# Shaping a nanobody against a GFA family protein

The surface this nanobody covers on its target, a GFA family protein, consists mostly of short strands and their neighbouring loops. It includes a partly hydrophobic N-terminal tail and a cluster of acidic side chains.

Target sequence: MTMLSGGCLCGGIRYALHAPIEGMDHCHCSMCRKAHGAAFATYGRVARSGHQLDDDEGLLERYRSSDAVTRSFCRRCGANLLFEHAAMPDAVFVPIGSLDGDPGLRPEAHIFVGSKAVWYDLQDALPRHDAYPPGLAD

Starting nanobody: QVQLQESGGGLVEAGGSLRLSCLGSGLITTFEVVGWFRQAPGKEREFVASIFISTGNTNYADSVKGRFTISRDNAKNTVYLQMSSLKPEDTAVYYCAGAERGQQAVWGQGTQVTVSS

Predicted complex (target, then binder):
């Protein structure tokens, strides 16, 4: 059982995780790369009931990036804080870079590698998937 | 390192009330968030309620919304869980936990709550 916290760059939005992070992956899809301005985004999957938000100023903004995906971010500082997929209504995905501490686990795979940035070379031995990991959001 | 100690557990009839306390050995304002969790025999520990210490914002598991209230008293260095309309399924060992930014949670030893039908 863990209780971890994180937040956006400006500190206006904080969150706590009080359920285990059930998996952690590097997502190389083009929308993740654009949303984060990065070669990939690292997400941790958590039960929705285990994600608690502290946003007194009402700074969380939602953007529907596709029919199935909503991305939430701080409208003041731009930090991405939450990824939600309609096929997985009981889970949320947290950009792990927004955690303040060590989640105690490590990334398990690269996903959506068919959309990998051409300027970034994978150097580790982690499994590579063209889509979601097996068993997730079939 | 701040330690946490729960108290206030016991035996209560269904429909009754109890108040649990979580006392810190140091300032609870050191924590960003304090939460209550519970574990029934043969089950995994589950989230009950949490409070963000600086803002006072609270969160509840669906199973306890409207029946339980978490609160804090910084002067007494204590977080409370007021439990009302108790049901036999609320029977569990209740734990409090506190997390500082960037730190692993500190856990109390737990207090038994038993709700008789």
């Amino acid at each position: 059982m863990t209780m971890l916290s994180g937040g956006c760059l400006c500190g206006g939005i904080r969150y706590a995780l009080h359920a285990p992070i059930e998996g952690m992956d590097h997502c190389h899809c083009s929308m993740c790369r654009k949303a984060h301005g990065a070669a990939f985004a690292t997400y941790g999957r958590v039960a929705r009931s285990g994600h608690q938000l502290d946003d007194d100023e009402g700074l969380l903004e939602r953007y529907r990036s596709s029919d199935a995906v909503t991305r939430s971010f701080c409208r003041r500082c731009g930090a991405n804080l939450l990824f939600e997929h309609a096929a997985m209504p009981d889970a949320v995905f947290v950009p792990i870079g927004s955690l303040d501490g060590d989640p105690g686990l490590r990334p398990e795979a690269h996903i959506f590698v068919g959309s990998k940035a051409v300027w970034y070379d994978l150097q580790d031995a982690l499994p590579r998937h063209d889509a979601y990991p097996p068993g997730l959001a079939d | 390192q701040v330690q946490l100690q729960e108290s206030g557990g016991g035996l209560v009839e269904a429909g009754g009330s109890l108040r649990l306390s979580c006392l810190g050995s140091g300032l609870i304002t050191t924590f960003e968030v304090v939460g209550w969790f519970r574990q029934a025999p043969g089950k995994e520990r589950e989230f009950v309620a949490s409070i963000f210490i600086s803002t006072g914002n609270t969160n509840y598991a669906d199973s306890v919304k409207g029946r339980f209230t978490i609160s804090r008293d910084n002067a007494k260095n204590t977080v409370y869980l007021q439990m009302s309309s108790l049901k036999p399924e609320d029977t569990a060992v209740y734990y409090c936990a506190g997390a500082e930014r960037g730190q692993q949670a500190v856990w109390g030893q737990g207090t038994q709550v038993t709700v008789s039908s």

Numbering runs sequentially along each chain, without an antibody scheme. All structures and outcomes here are computed predictions, not laboratory measurements. Each round mutates the baseline, meaning the best nanobody so far.

## Round 1: G35Y and F52V

Binder G35 in CDR1 only grazes target M3, while F52 in CDR2 lies against target Y15, A16, Q52 and D54. What happens when G35Y adds one ring and F52V removes another?

Result: The pair is predicted to be severely damaging, and the baseline stays. No reliable pose emerges, so contacts cannot separate crowding at 35 from lost packing at 52.

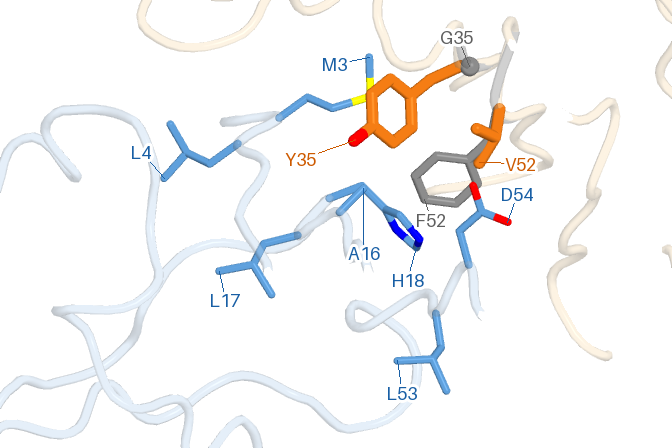
G35Y and F52V overlaid on the earlier pose near target M3, A16 and D54, with old side chains gray, new ones orange and target residues blue. Only one of the repeated predictions is pictured each time, with dashes for its possible hydrogen bonds; only those that persist from model to model count as bonds in the text.

## Round 2: N57Q

Binder N57 in CDR2 hydrogen-bonds to target D54 and D56. N57Q keeps the amide but adds a carbon. How much does length matter?

Result: The variant ranks far lower and is dropped. Q57 trades both bonds for one to the backbone of target L53, and binder A99 and W107 lose their packing against the tail. The longer side chain probably fits this spot poorly.

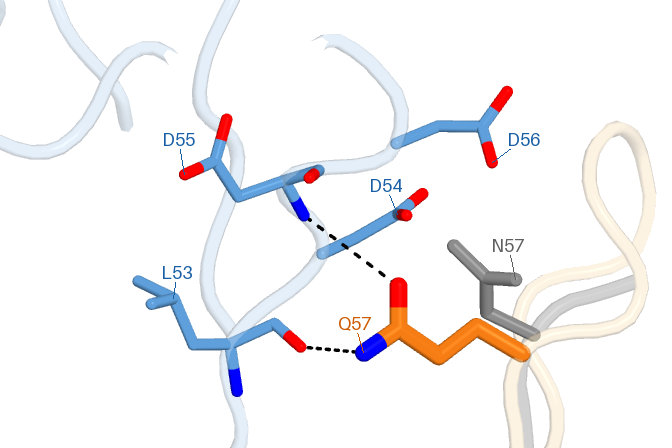
N57Q beside target L53, D54 and D56.

## Round 3: S54R

Binder S54 in CDR2 has no consistent partner. What does a long, positive side chain do in S54R?

Result: The mutation is predicted to be beneficial and joins the baseline. R54 forms a salt bridge with target D56, and binder N57 gains a bond to the backbone of target L53. Complementing the acidic loop is the likely advantage.

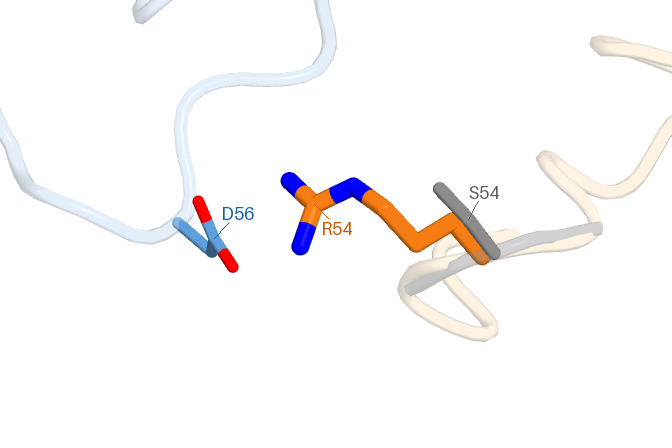
S54R beside target D56.

## Round 4: G35R and S50T

Binder G35 brushes target M3, and S50 in CDR2 hydrogen-bonds to target Q52. How do G35R and S50T fare together?

Result: The modelled interaction gets much weaker, so neither is kept. R35 reaches target M3, H18 and the L17 backbone, but T50 meets target Q52 without the hydrogen bond, and binder V33 loses its packing. Either the missing bond or a partly buried charge could be responsible.

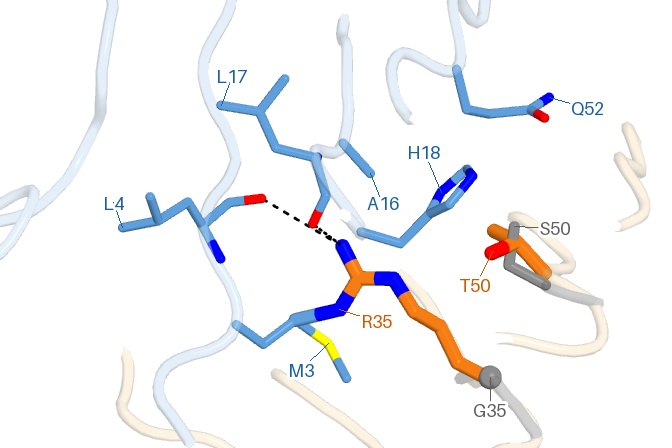
G35R and S50T near target M3, L17, H18 and Q52.

## Round 5: T55R

Binder T55 in CDR2 hydrogen-bonds to target D54 and rests against both it and D56. What follows when T55R brings another arginine to these acids?

Result: The change is predicted to be strongly deleterious and is discarded. The nanobody has no dependable placement. Threonine's compact shape and hydroxyl may matter more here than opposite charge.

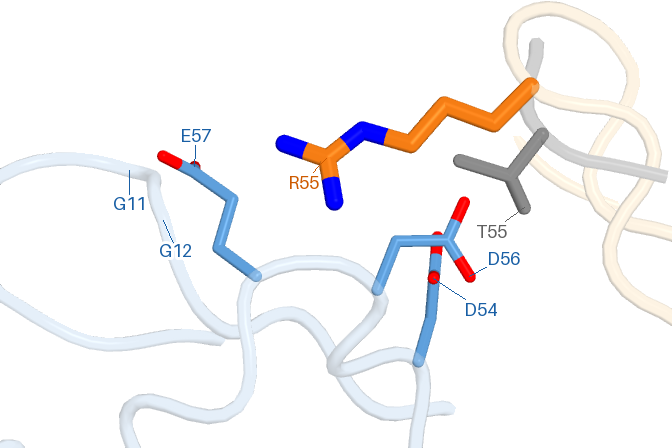
T55R near target D54, D56 and E57.

## Round 6: G35L, N57S and Q103G

Binder G35 skims target M3, N57 bonds to the backbone of target L53, and Q103 in CDR3 has no regular contact. Where do G35L, N57S and Q103G leave the design?

Result: It ranks higher and becomes the baseline. L35 settles against target M3 and H18, S57 hydrogen-bonds to target D54, and G103 just reaches target M3. Binder N59 gains a bond to the target L53 backbone, although binder E32 and V33 lose contacts. Hydrophobic filling and a shorter polar side chain plausibly help, but no mutation can be credited alone.

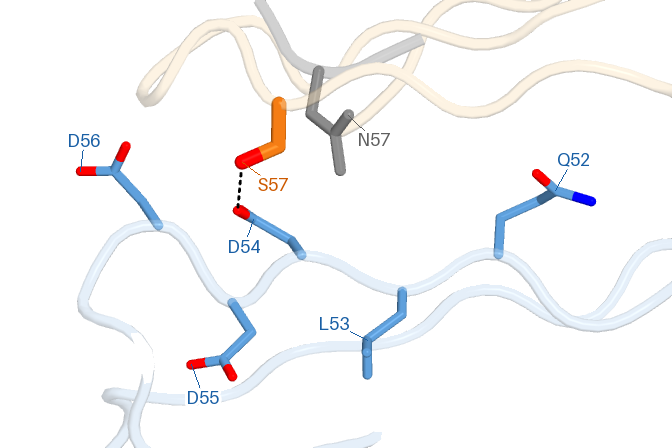
N57S beside target L53, D54 and D56.

## Round 7: I28L, R101K and A105P

Binder I28 in CDR1 makes no lasting contact. In CDR3, R101 lies against target R14 despite their like charges, and A105 touches target M3. What should we expect from I28L, R101K and A105P?

Result: The modelled interaction gets weaker, and the baseline stands. L28 stays uninvolved, K101 adds target D100 while remaining beside R14, and P105 still touches target M3. Losses elsewhere may explain the drop: binder L35 leaves target H18, and S50 loses its bond to target Q52.

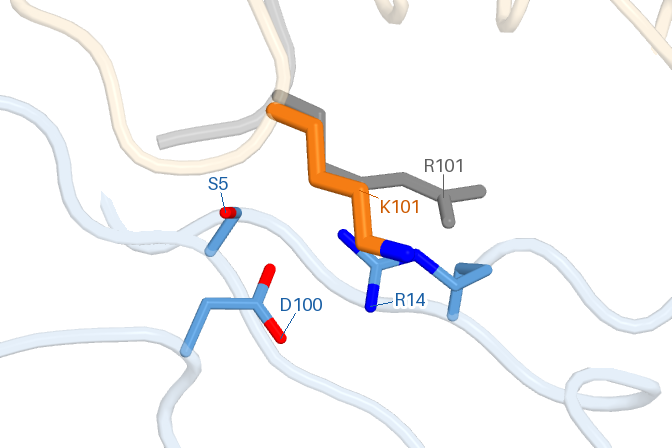
R101K near target S5, R14 and D100.

## Round 8: G102N and Q104A

In CDR3, the backbone of G102 hydrogen-bonds to target S5, while Q104 grazes target T2. How does the interface respond to G102N and Q104A?

Result: The pair is predicted to be advantageous and is carried forward. N102 keeps the existing bond, adds one to the target S5 backbone, and pairs backbone to backbone with target M3. A104 only brushes target M1 and T2. Binder E32 regains its bond to target S5, while L35 slips off target M3. Strand-like pairing with the tail is a likely reason, though neither mutation is tested alone.

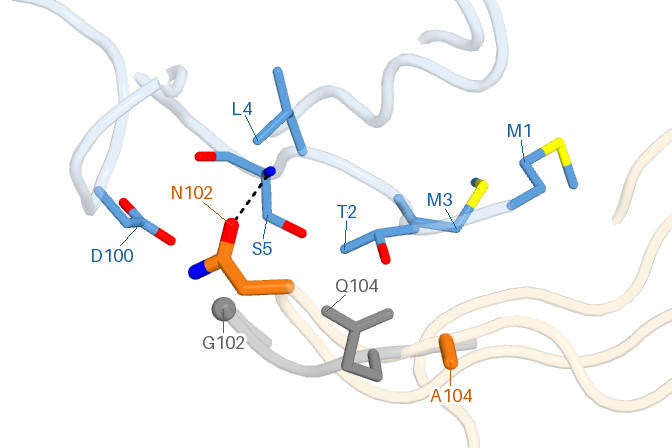
G102N and Q104A along target M1 to S5.

## Round 9: R54S, S57N and N102G

Binder R54 now lacks a steady partner, S57 bonds to target D54 and the D56 backbone, and N102 bonds to target M3 and S5. What if R54S, S57N and N102G restore the starting residues?

Result: This variant ranks far lower and is set aside. S54 has no steady contact, N57 bonds to target D54 and the L53 backbone, and G102 keeps only its backbone bond to target S5. The lost bonds to the target's main chain probably matter, and the lost charge may too.

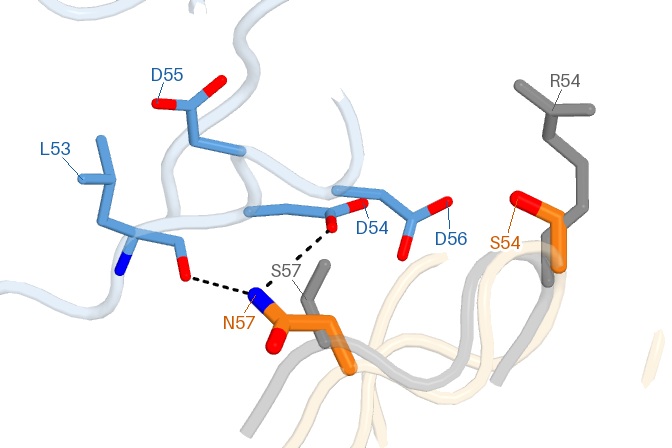
S57N and R54S near target L53 to D56.

## Round 10: S50T, S57N and A105P

Binder S50 hydrogen-bonds to target Q52, S57 engages target D54 and D56, and A105 now pairs backbones with target M1. What comes of S50T, S57N and A105P?

Result: The combination is predicted to be highly damaging, leaving the baseline unchanged. T50 touches target Q52 without bonding, N57 bonds only to target D54, and P105 moves to target M3. Proline has no backbone NH to donate, which may explain the lost pairing, but all three positions give up a hydrogen bond.

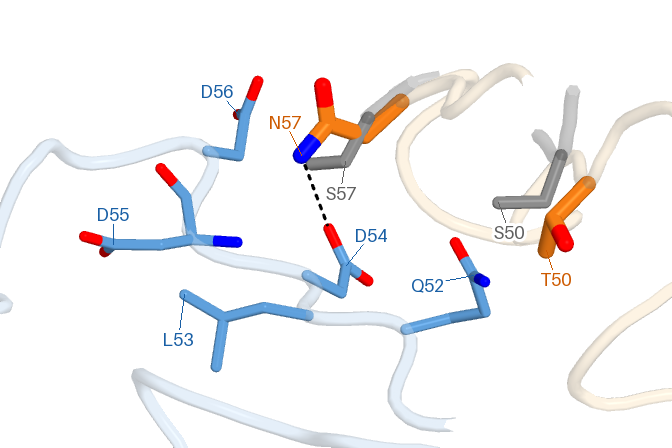
S57N and S50T near target Q52, D54 and D56.

## Round 11: F52V

Binder F52 now spans target Y15, A16, Q52, L53 and D54. What does F52V, smaller but still hydrophobic, do by itself?

Result: The modelled interaction gets far weaker, and F52 stays. No convincing pose is found, suggesting that valine cannot bridge the two target strands as the ring does. This mutation alone could account for round 1.

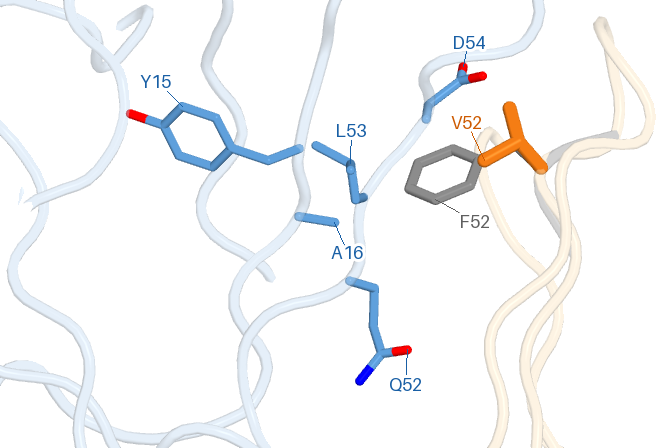
F52V overlaid on the earlier pose, with target Y15, A16 and Q52 to D54.

## Round 12: E32D and A105D

Binder E32 in CDR1 hydrogen-bonds to target S5 and forms a salt bridge with target R14, while A105 holds target M1. How do E32D and A105D compare?

Result: They rank far lower and are not retained. The pose shifts. D32 keeps the salt bridge but loses target S5 and sits near the negative target D100, while D105 leaves target M1 for M3. Shorter reach at 32 and charge beside methionine at 105 are both plausible costs.

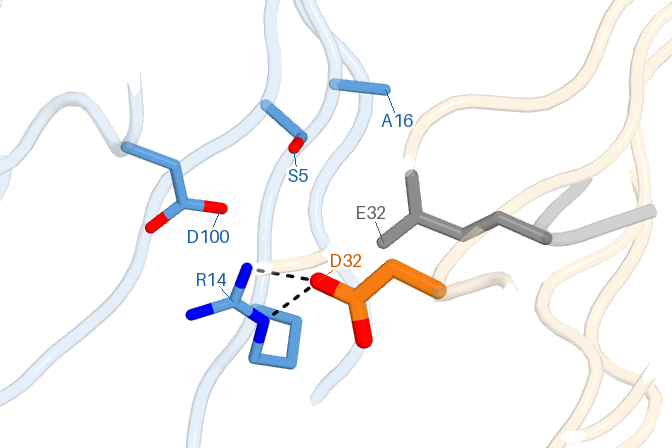
E32D near target S5, R14 and D100.

## Round 13: F52K, T55H and S57Y

Binder F52 covers the strands around target Y15 and Q52, while T55 and S57 hydrogen-bond to target D54. What happens when F52K, T55H and S57Y remodel CDR2?

Result: The trio is predicted to be strongly deleterious, so the baseline holds. The nanobody adopts a different pose, in which K52 forms a salt bridge with target E108 and neither H55 nor Y57 has a steady partner. The new ion pair apparently cannot replace the original packing and bonds.

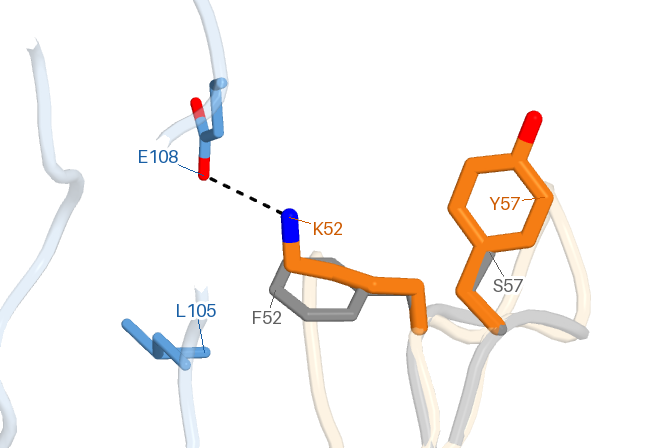
F52K and S57Y, with the old binder overlaid on the new pose near target L105 and E108.

## Round 14: T55V and N59Q

Binder T55 bonds to target D54, and N59 in CDR2 rests on target Q52 and L53, bonding to the latter's backbone. T55V swaps a hydroxyl for a methyl, and N59Q lengthens the side chain. What is the effect?

Result: The design ranks far lower and is dropped. Without a trustworthy pose, contacts offer no explanation, though valine cannot make threonine's side-chain hydrogen bond.

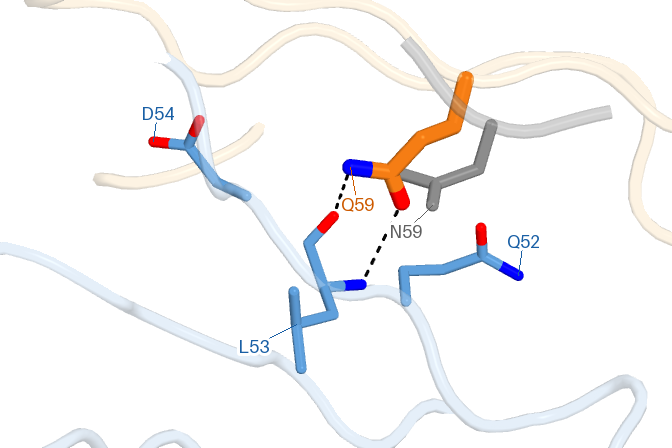
N59Q near target Q52, L53 and D54.

## Round 15: N59F and A105L

Binder N59 meets target Q52 and L53, and A105 pairs with target M1. What does extra hydrophobic bulk from N59F and A105L bring?

Result: The modelled interaction gets much weaker, and neither mutation is adopted. F59 lies against target H18 and S49 through Q52, without the bond to target L53. L105 keeps target M1 and adds M3. Binder F37, F47 and S50 lose packing, so the added bulk may displace existing contacts.

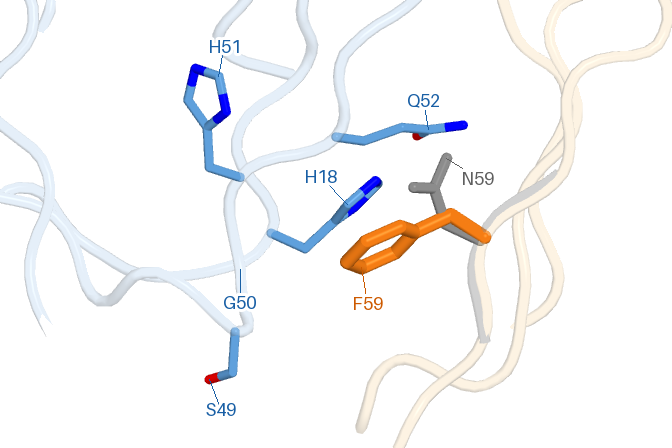
N59F, with the old binder overlaid on the new pose near target H18 and S49 to Q52.

## What this target wants

The best design is the baseline from round 8, which ranks far higher than the start. It carries G35L, S54R, N57S, G102N, Q103G and Q104A.

Final nanobody: QVQLQESGGGLVEAGGSLRLSCLGSGLITTFEVVLWFRQAPGKEREFVASIFIRTGSTNYADSVKGRFTISRDNAKNTVYLQMSSLKPEDTAVYYCAGAERNGAAVWGQGTQVTVSS

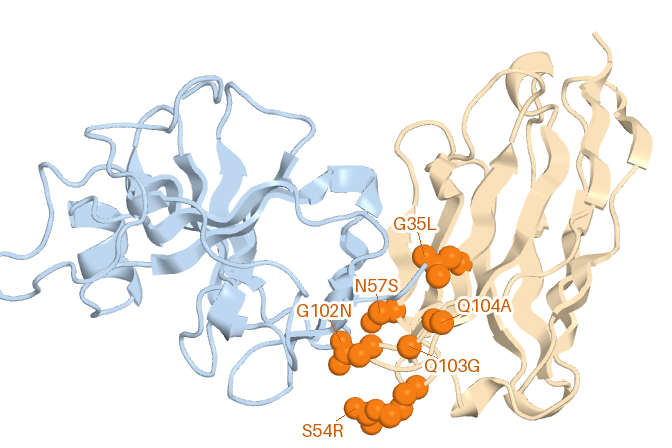
The final complex, with the target pale blue, the binder pale orange and side chains that differ from the start as orange spheres.

In CDR2, the predictions favor an aromatic F52 across the target's strands, surrounded by compact polar residues: S50 for target Q52, T55 and S57 for target D54, and N59 for the target L53 backbone. Arginine is favored at binder position 54, although its salt bridge does not persist.

Along the target's tail, they favor backbone hydrogen bonds from binder N102, G103 and A105. Hydrophobic binder residues L35, F37, F47, A99 and W107 cover target M1, M3 and H18, while binder E32 reaches both S5 and R14 on the target.

The predictions argue most directly against F52V, T55R and N57Q, each tested alone. Threonine at binder position 50, proline or aspartate at 105, tyrosine or arginine at 35, and larger residues at 59 also look unfavorable, but that evidence comes only from combined mutations.